How does an antibody grip a surface that mixes exposed β-strands and greasy side chains with arginine, lysine and glutamate? It must cover the nonpolar patches while giving a partner to the charges and backbone groups it takes away from water. That is the problem posed by this site on the energy transducer TonB from Hymenobacter.

The target sequence: MPVYKDGGGEGLMRFIAANTRYPAGHHESGKVFISFVITETGKVTAVYLQRGLGKPFDEEAVRVVKLLGDFTPYVERGIPSKISYTVPVFFPPKRK

The starting antibody Fv: VH: DVQLQESGPSLVKPSQTLSLTCSVTGDFFLINIWSWIRKFPGNRLEYMGYVIVFDFIDYNPSLKSRISITRDTSKNQYYLDLNSVTTEDTATYYCANMPQFYWGQGTLVTVSA VL: DIVLTQSPATLSVTPGNSVSLSCRASQSISFYFHWYQQKSHESPRLLIKYADEIHSGIPSRFRGRGRGTRFRLSINSVETEDFGMYFCQQEADYPDTFGGGTKLEIK

A model of the two together, with the target as the first chain:
């Protein structure tokens, strides 16, 4: 199974929260779902909006997910394979 | 399209573990935020927990001591275990894909002696 | 937890008439709010997402509106296929919660 190299699932969600900027002049709460592909080498690519909250939030969510570092590759029957993944990006970001 | 099917026993005795499987078919490319939701008699719906990322699962606090959600990506299956059930756990259980608003057909589980 | 209060609990209507269902949130949730329909022995069906956006494949007689704490679902000229349960849902804060439902039944 793919694992985010910088701290697994907890590290992934922490990275997203730390790098998400709340759009100025807004007060909405919610989450944006962003999909992406983890390549055979563990690289993040094909980032797109799965389900949004509106333009300024959606653009920020896509930007943050594009900043993600590498995962370990998905291996199926001994062969590195592509796999799609979806993560929530919270607004306002949920920081410690 | 993605299709979801719940499976497991329809009758469980009190104090036992309720175990359900969600089988996913269709476009595998679009999935990985999955939840278990249950509908009680009287139509109350409750989110039980979410698989947010592969190894990060967020449970409803009211169930945290009794619930386990796991997955097998090679089989496209998600599993629910609810320990120490009582008659108050009688409900229709659904698996759902949150980003795409897909719901399974649901399976009624009755907890009775 | 955010509490969603639906009203009325039951609404009886003759087909052809129009109805409106209400859902109130215990705190502001902006518009991260959805409406579902559920008929007997079926899974929930998404009708309206984000308070007012009709989901693909849903008849235009369904309309949602609202923002913040007060939300309404309107059904213009109810058809016999519209009878069943209607639930509101919020996804603004964790955990997601649902309203208690409104039963739409034939008069």
């Amino acid at each position: 199974m793919p694992v985010y190299k910088d701290g697994g699932g907890e590290g992934l969600m922490r990275f997203i929260a730390a790098n998400t900027r709340y759009p100025a002049g807004h007060h909405e709460s919610g989450k944006v779902f962003i999909s992406f592909v983890i390549t055979e080498t563990g690289k993040v690519t094909a980032v797109y909006l799965q389900r949004g909250l509106g333009k300024p939030f959606d653009e920020e969510a896509v930007r943050v997910v594009k900043l993600l570092g590498d995962f370990t590759p998905y291996v199926e029957r001994g062969i590195p394979s592509k796999i799609s993944y979806t993560v929530p990006v919270f607004f306002p970001p949920k920081r410690k | 399209d993605v299709q979801l099917q719940e499976s497991g026993p329809s009758l469980v005795k009190p104090s036992q573990t309720l175990s359900l499987t969600c089988s996913v078919t269709g476009d595998f490319f679009l999935i990985n935020i999955w939840s278990w939701i249950r509908k009680f008699p009287g139509n109350r719906l409750e989110y039980m927990g979410y698989v947010i990322v592969f190894d990060f699962i967020d449970y409803n606090p009211s169930l945290k001591s009794r619930i386990s959600i796991t997955r097998d990506t090679s089989k496209n299956q998600y599993y629910l275990d609810l320990n120490s059930v009582t008659t108050e756990d009688t409900a229709t259980y659904y698996c759902a894909n949150m980003p795409q608003f897909y719901w399974g057909q649901g399976t009624l589980v009755t907890v009775s002696a | 937890d955010i509490v969603l209060t639906q009203s009325p609990a039951t609404l009886s209507v003759t087909p052809g008439n129009s109805v409106s269902l209400s859902c109130r949130a215990s705190q502001s949730i902006s518009f991260y709010f959805h409406w579902y329909q559920q008929k007997s022995h079926e899974s929930p069906r998404l009708l309206i997402k984000y308070a007012d956006e009709i989901h693909s494949g849903i008849p235009s007689r369904f309309r949602g509106r609202g923002r913040g704490t007060r939300f309404r679902l309107s059904i213009n000229s109810v058809e016999t296929e519209d009878f069943g349960m209607y639930f509101c849902q919020q996804e603004a804060d964790y955990p997601d919660t649902f309203g208690g439902g409104t039963k739409l039944e034939i008069k």

Residues are numbered sequentially along each chain, not by an antibody numbering scheme. Every complex here is a model, and every binding outcome is a prediction drawn from such models, not a measurement.

At the outset, the first two heavy-chain binding loops cover a largely nonpolar stretch that includes target M13, Y85 and P88. The third heavy loop, CDR-H3, meets target F33, Q50 and R51, while the light chain lies around target E28, K31 and L53. Each mutant is made from the best design so far, the incumbent, and judged against it.

## Proline at heavy 99

Is heavy P99→V harmful or helpful? Helpful, apparently: predicted binding improves greatly.

The proline in CDR-H3 rests against target F33. Valine keeps that contact and adds a backbone hydrogen bond to target R51. Proline's ring restricts the backbone and leaves it without an amide hydrogen, so valine plausibly frees the loop to pair with the target while still offering a compact nonpolar group. Among other shifts, heavy L30 reaches target Q50 and light Y50 hydrogen-bonds to target R51, while light F31 eases away from target L53. This mutant becomes the incumbent.

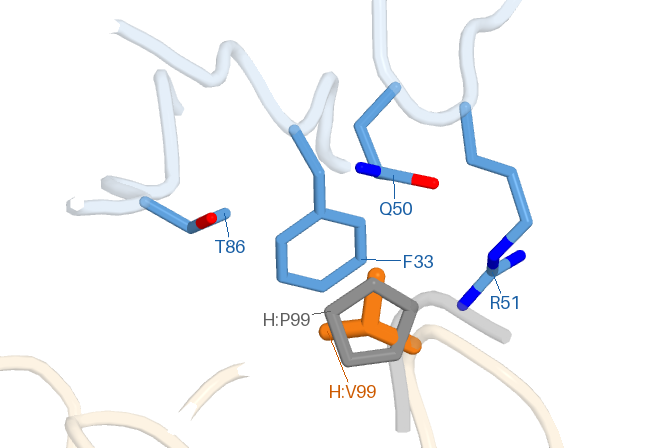
Heavy P99→V, with the old side chain in gray, the new one in orange, and target F33, Q50, R51 and T86 in blue. These views use one predicted model apiece and draw its polar contacts as dashes; the discussion ignores those that don't recur across predictions.

## Charge at light 93

Does light D93→R damage binding? It does; in the model, binding suffers badly.

This CDR-L3 aspartate forms a salt bridge with target K94 in the starting design, but has no lasting contact in the incumbent. With arginine, the antibody cannot be placed reliably on the target. No lost contact explains this, though a positive charge may be unwelcome near the target's lysines.

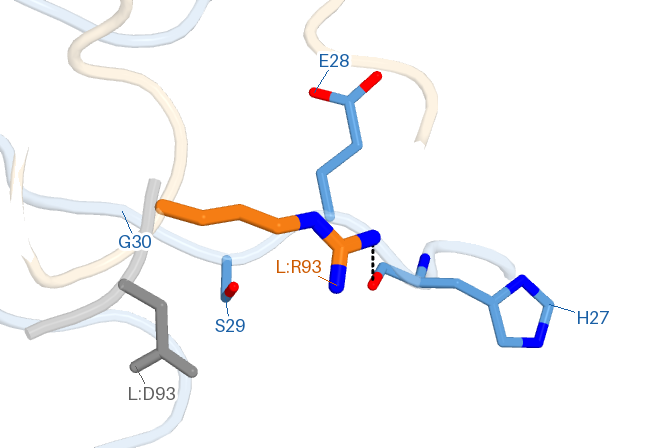
Light D93→R with target H27, E28, S29 and G30.

## Heavy 101 and light 30

Frankly, is heavy F101→R/light S30→I bad news? Yes, predicted binding falls steeply.

In the incumbent, heavy F101 in CDR-H3 lies against target R51, and light S30 in CDR-L1 touches target E28. The mutant has no dependable modelled arrangement. It would set an arginine beside an arginine and a greasy group beside a carboxylate, and either could be responsible.

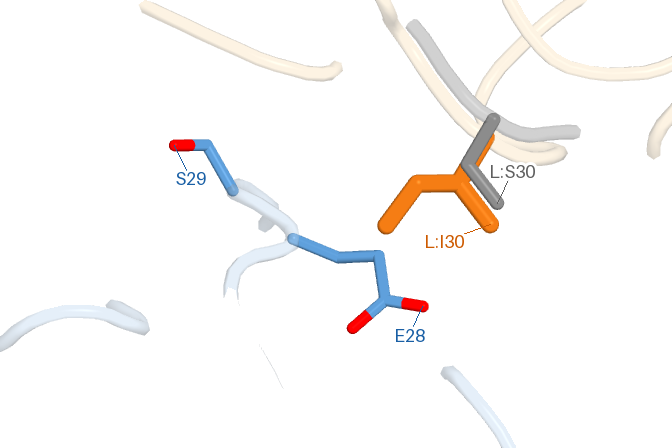
Light S30→I, laid onto the incumbent's pose, with target E28 and S29.

## Heavy 101 and light 96

Does heavy F101→Y/light D96→N harm or help? It harms, apparently, and by a wide computed margin.

Both substitutions look conservative. Yet tyrosine adds a hydroxyl to the ring beside target R51, and asparagine removes the charge with which light D96, in CDR-L3, pairs with target K31. The complex becomes too uncertain to read new contacts from, and the two effects cannot be separated.

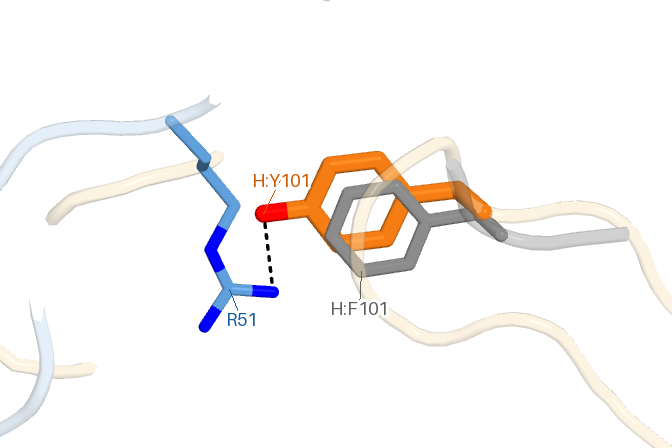
Heavy F101→Y beside target R51.

## Serine at light 96

Can we expect light D96→S to damage binding? We can; predicted binding is far poorer.

Here the acid is removed on its own. Its salt bridge to target K31 disappears, and the short, neutral serine finds no stable partner. Light E91 picks up the lysine, but heavy V99 loses its backbone bond to target R51. The negative charge may therefore help position both chains, a reading that also fits the asparagine mutant. The aspartate stays.

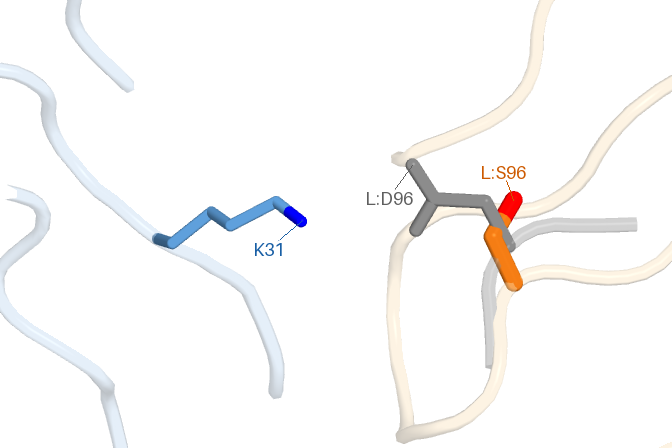
Light D96→S beside target K31.

## Heavy 33 and light 30

Is heavy I33→V/light S30→R bad news for binding? Yes, the prediction is much worse.

Heavy I33, in CDR-H1, sits against target F33 and T86, and valine is shorter by one carbon. Arginine at light 30 might seem a natural partner for target E28, which the serine touches. But the model settles on no trustworthy placement, so we have no evidence of that pairing and cannot say which substitution costs more.

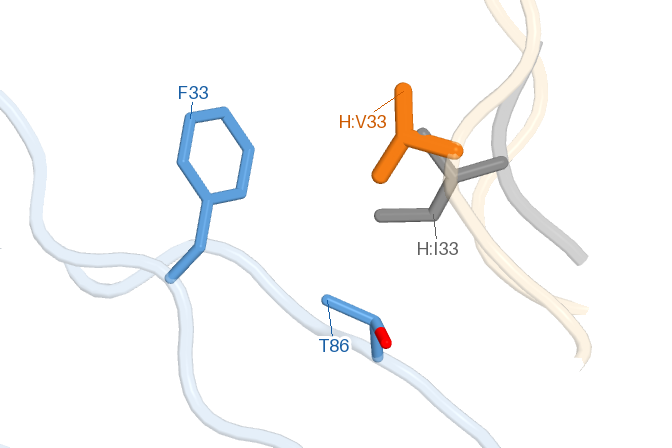
Heavy I33→V with target F33 and T86.

## Heavy 101 and light 91

Is heavy F101→E/light E91→R harmful or helpful? Very harmful, according to the prediction.

Both positions attend to target R51, heavy F101 with its ring and light E91, in CDR-L3, with a salt bridge. The mutant offers an acid from the heavy side instead, and no convincing complex emerges. Losing the ring while putting a positive charge near target R51 and K31 probably outweighs anything the relocated acid could supply.

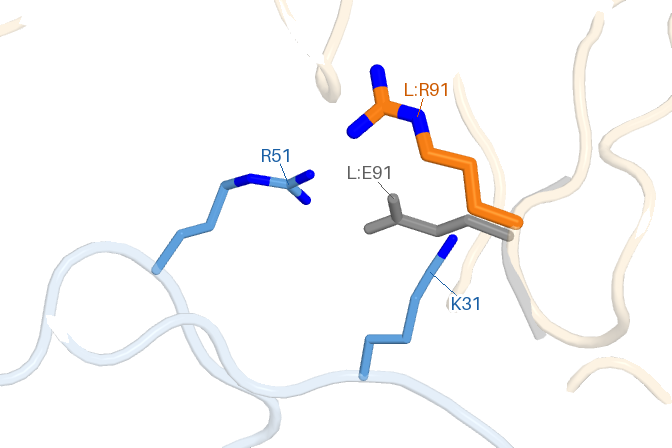
Light E91→R, laid onto the incumbent's pose, with target K31 and R51.

## Size at heavy 99

Does heavy V99→F damage binding? It does; computed binding drops sharply.

Phenylalanine touches more of the target, reaching Q50 and R51 as well as F33. However, the backbone bond to target R51 is gone. Heavy F101 also leaves that arginine, heavy L30 leaves target Q50, and light Y50 loses its bond to the backbone of target G52. The ring seems to make room for itself at its neighbours' expense.

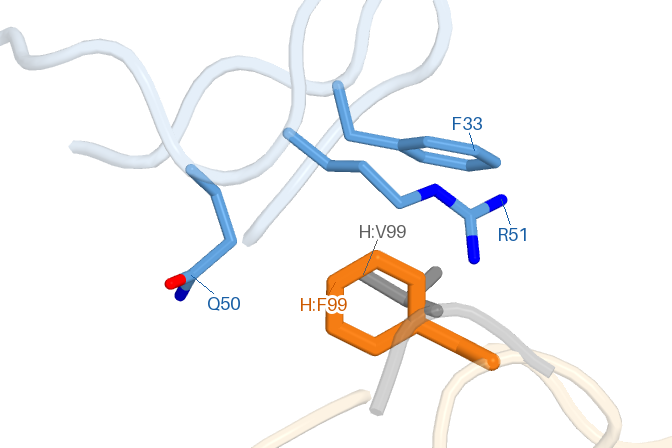
Heavy V99→F among target F33, Q50 and R51.

## Histidine at heavy 101

So is heavy F101→H bad news? Yes, binding is predicted to suffer greatly.

This time heavy 101 changes alone. Phenylalanine lies against target R51, whereas histidine only grazes it, and heavy V99 again loses its backbone bond there. An electron-rich, nonpolar ring suits arginine's flat cationic group, and the smaller, more polar histidine is presumably a poor stand-in. The paired mutants carrying arginine, tyrosine or glutamate here are consistent with a preference for phenylalanine, though they cannot prove it.

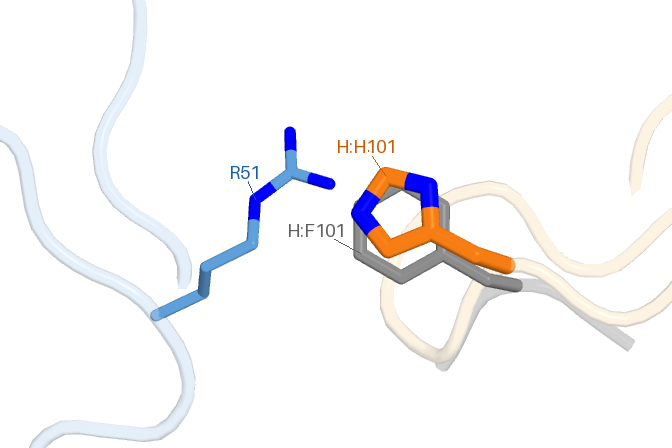
Heavy F101→H beside target R51.

## Heavy 56 and light 31

Will heavy F56→S/light F31→Y harm or help? Harm, apparently: predicted binding is plainly worse.

Heavy F56, in CDR-H2, covers G9, E10 and M13 on a target helix, but serine reaches only G9. In CDR-L1, tyrosine turns a faint contact with target L53 into a hydrogen bond to its backbone. Uncovering the helix may cost more than that bond returns, although neither substitution is tested alone.

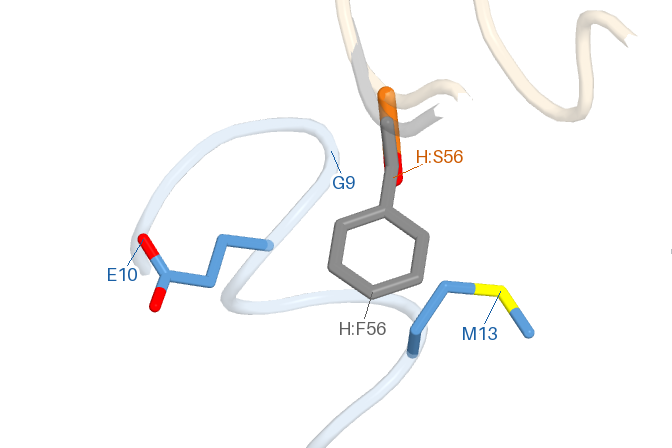
Heavy F56→S with target G9, E10 and M13.

## Polarity at heavy 99

Should we expect heavy V99→N to damage binding? We should; the modelled loss is large.

Asparagine hydrogen-bonds to target Q50, but gives up both the contact with target F33 and the backbone bond to target R51. Heavy N32 also loses its bond to the backbone of target T86. Taken together, proline, phenylalanine and asparagine suggest that this position needs a small nonpolar side chain on a backbone free to pair. Valine stays.

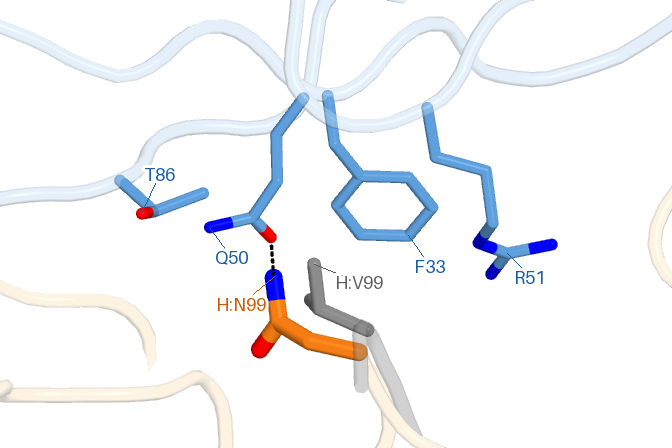
Heavy V99→N among target F33, Q50, R51 and T86.

## Arginine at light 50

Is light Y50→R bad news for binding? Yes, predicted binding is clearly weaker.

The tyrosine, in CDR-L2, hydrogen-bonds to target R51 and to the backbone of target G52. Arginine keeps only the bond to G52. It also brings a positive charge close to target R51, so repulsion is a reasonable explanation.

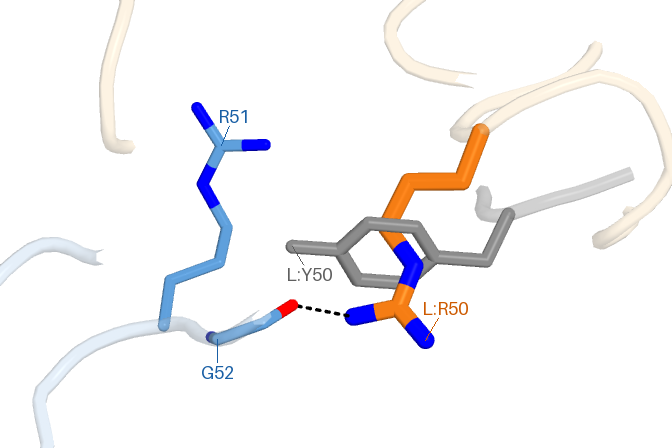
Light Y50→R with target R51 and G52.

## Leucine at light 32

Is light Y32→L harmful or helpful? Helpful, apparently, with a clear predicted gain.

The tyrosine, in CDR-L1, touches target E28, S29 and L53, and leucine retains only S29. A backbone bond between light A92 and target G30 also goes. The contacts do not explain the gain; perhaps a smaller side chain simply sits more easily against this target loop. The mutant, carrying heavy V99 and light L32, becomes the incumbent.

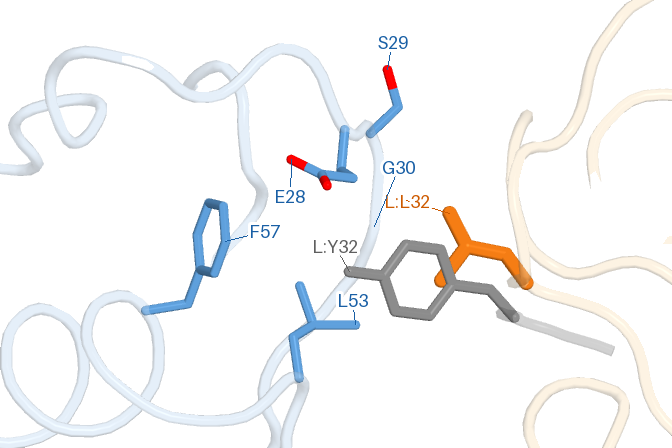
Light Y32→L with target E28, S29, G30, L53 and F57.

## Aspartate at light 50

Does light Y50→D damage binding? It doesn't; predicted binding is about the same.

The tyrosine leans on target R51 and hydrogen-bonds to it and to the backbone of target G52. Aspartate merely brushes G52. Elsewhere, light S30 meets target E28 and light E91 meets target K31, while light R67 loses its salt bridge to target E28. Compare the earlier arginine: the tyrosine's contacts seem dispensable, so the sign of the charge near target R51 may matter more. With nothing gained, the incumbent keeps its tyrosine.

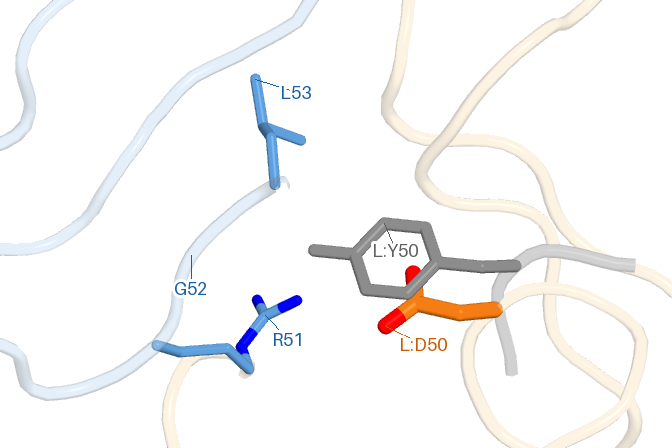
Light Y50→D with target R51, G52 and L53.

## Heavy 33 and heavy 56

Is heavy I33→V/heavy F56→M bad news? No, good news: predicted binding clearly rises.

Valine keeps the isoleucine's contact with target T86. Methionine covers target G9, E10 and M13 as phenylalanine does, and as serine could not, and its flexible chain may follow the helix more comfortably. Heavy T73, in the framework, also meets target Y74. Neither substitution can take the credit alone, but both are kept. Since heavy V33 is tolerated here, suspicion for the earlier heavy I33→V/light S30→R result shifts toward the arginine, though the background differs.

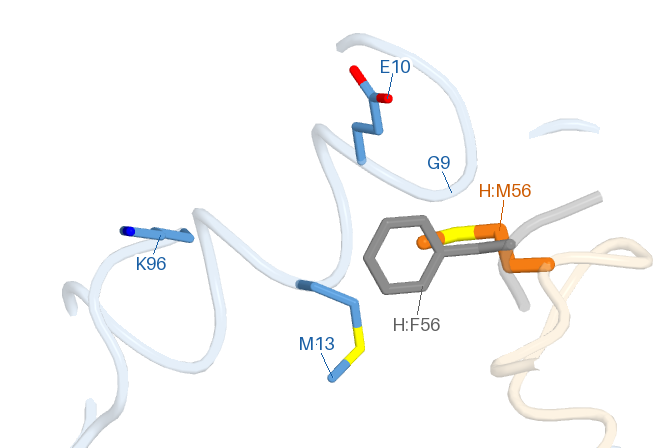
Heavy F56→M with target G9, E10, M13 and K96.

## What the target asks of a binder

The best design combines heavy I33→V/heavy F56→M/heavy P99→V/light Y32→L. It is predicted to bind far better than the start, with a confidently modelled interface.

Its sequence: VH: DVQLQESGPSLVKPSQTLSLTCSVTGDFFLINVWSWIRKFPGNRLEYMGYVIVFDMIDYNPSLKSRISITRDTSKNQYYLDLNSVTTEDTATYYCANMVQFYWGQGTLVTVSA VL: DIVLTQSPATLSVTPGNSVSLSCRASQSISFLFHWYQQKSHESPRLLIKYADEIHSGIPSRFRGRGRGTRFRLSINSVETEDFGMYFCQQEADYPDTFGGGTKLEIK

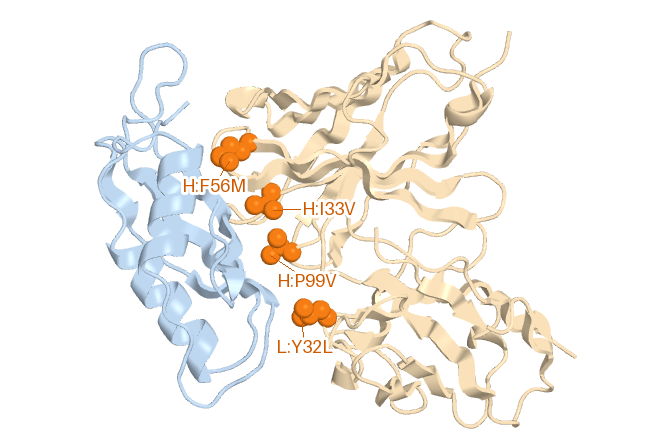
The whole final complex, with the target in pale blue, the binder in pale orange, and side chains that differ from the start as orange spheres.

Above all, the predictions favor a well-fitted surround for target R51. That means backbone hydrogen bonds from heavy M98 and V99, a phenylalanine at heavy 101, and an acid at light 91. Heavy 99 does best with a compact nonpolar side chain against target F33, while heavy Q100 hydrogen-bonds to target Q50.

On the nonpolar side, the predictions favor enough hydrophobic reach at heavy 56 to cover target G9, E10 and M13. Heavy I52, V53 and F54 extend that cover across target Y85 and P88. Heavy F28, F29, N32 and V33 line the target's strands around S84 and T86, though most of these residues were never varied.

On the light chain, leucine is favored over tyrosine at 32, and either tyrosine or aspartate serves at 50. The aspartates at light 93 and 96 are worth keeping, even though neither shows a steady contact in the final model.

The predictions argue against proline, bulk or polarity at heavy 99, against replacing heavy F101, and against new positive charge near target R51 and K31. They also warn against judging a substitution by how much it touches, since heavy F99 reaches more of the target and fares worse, while light L32 reaches less and fares better.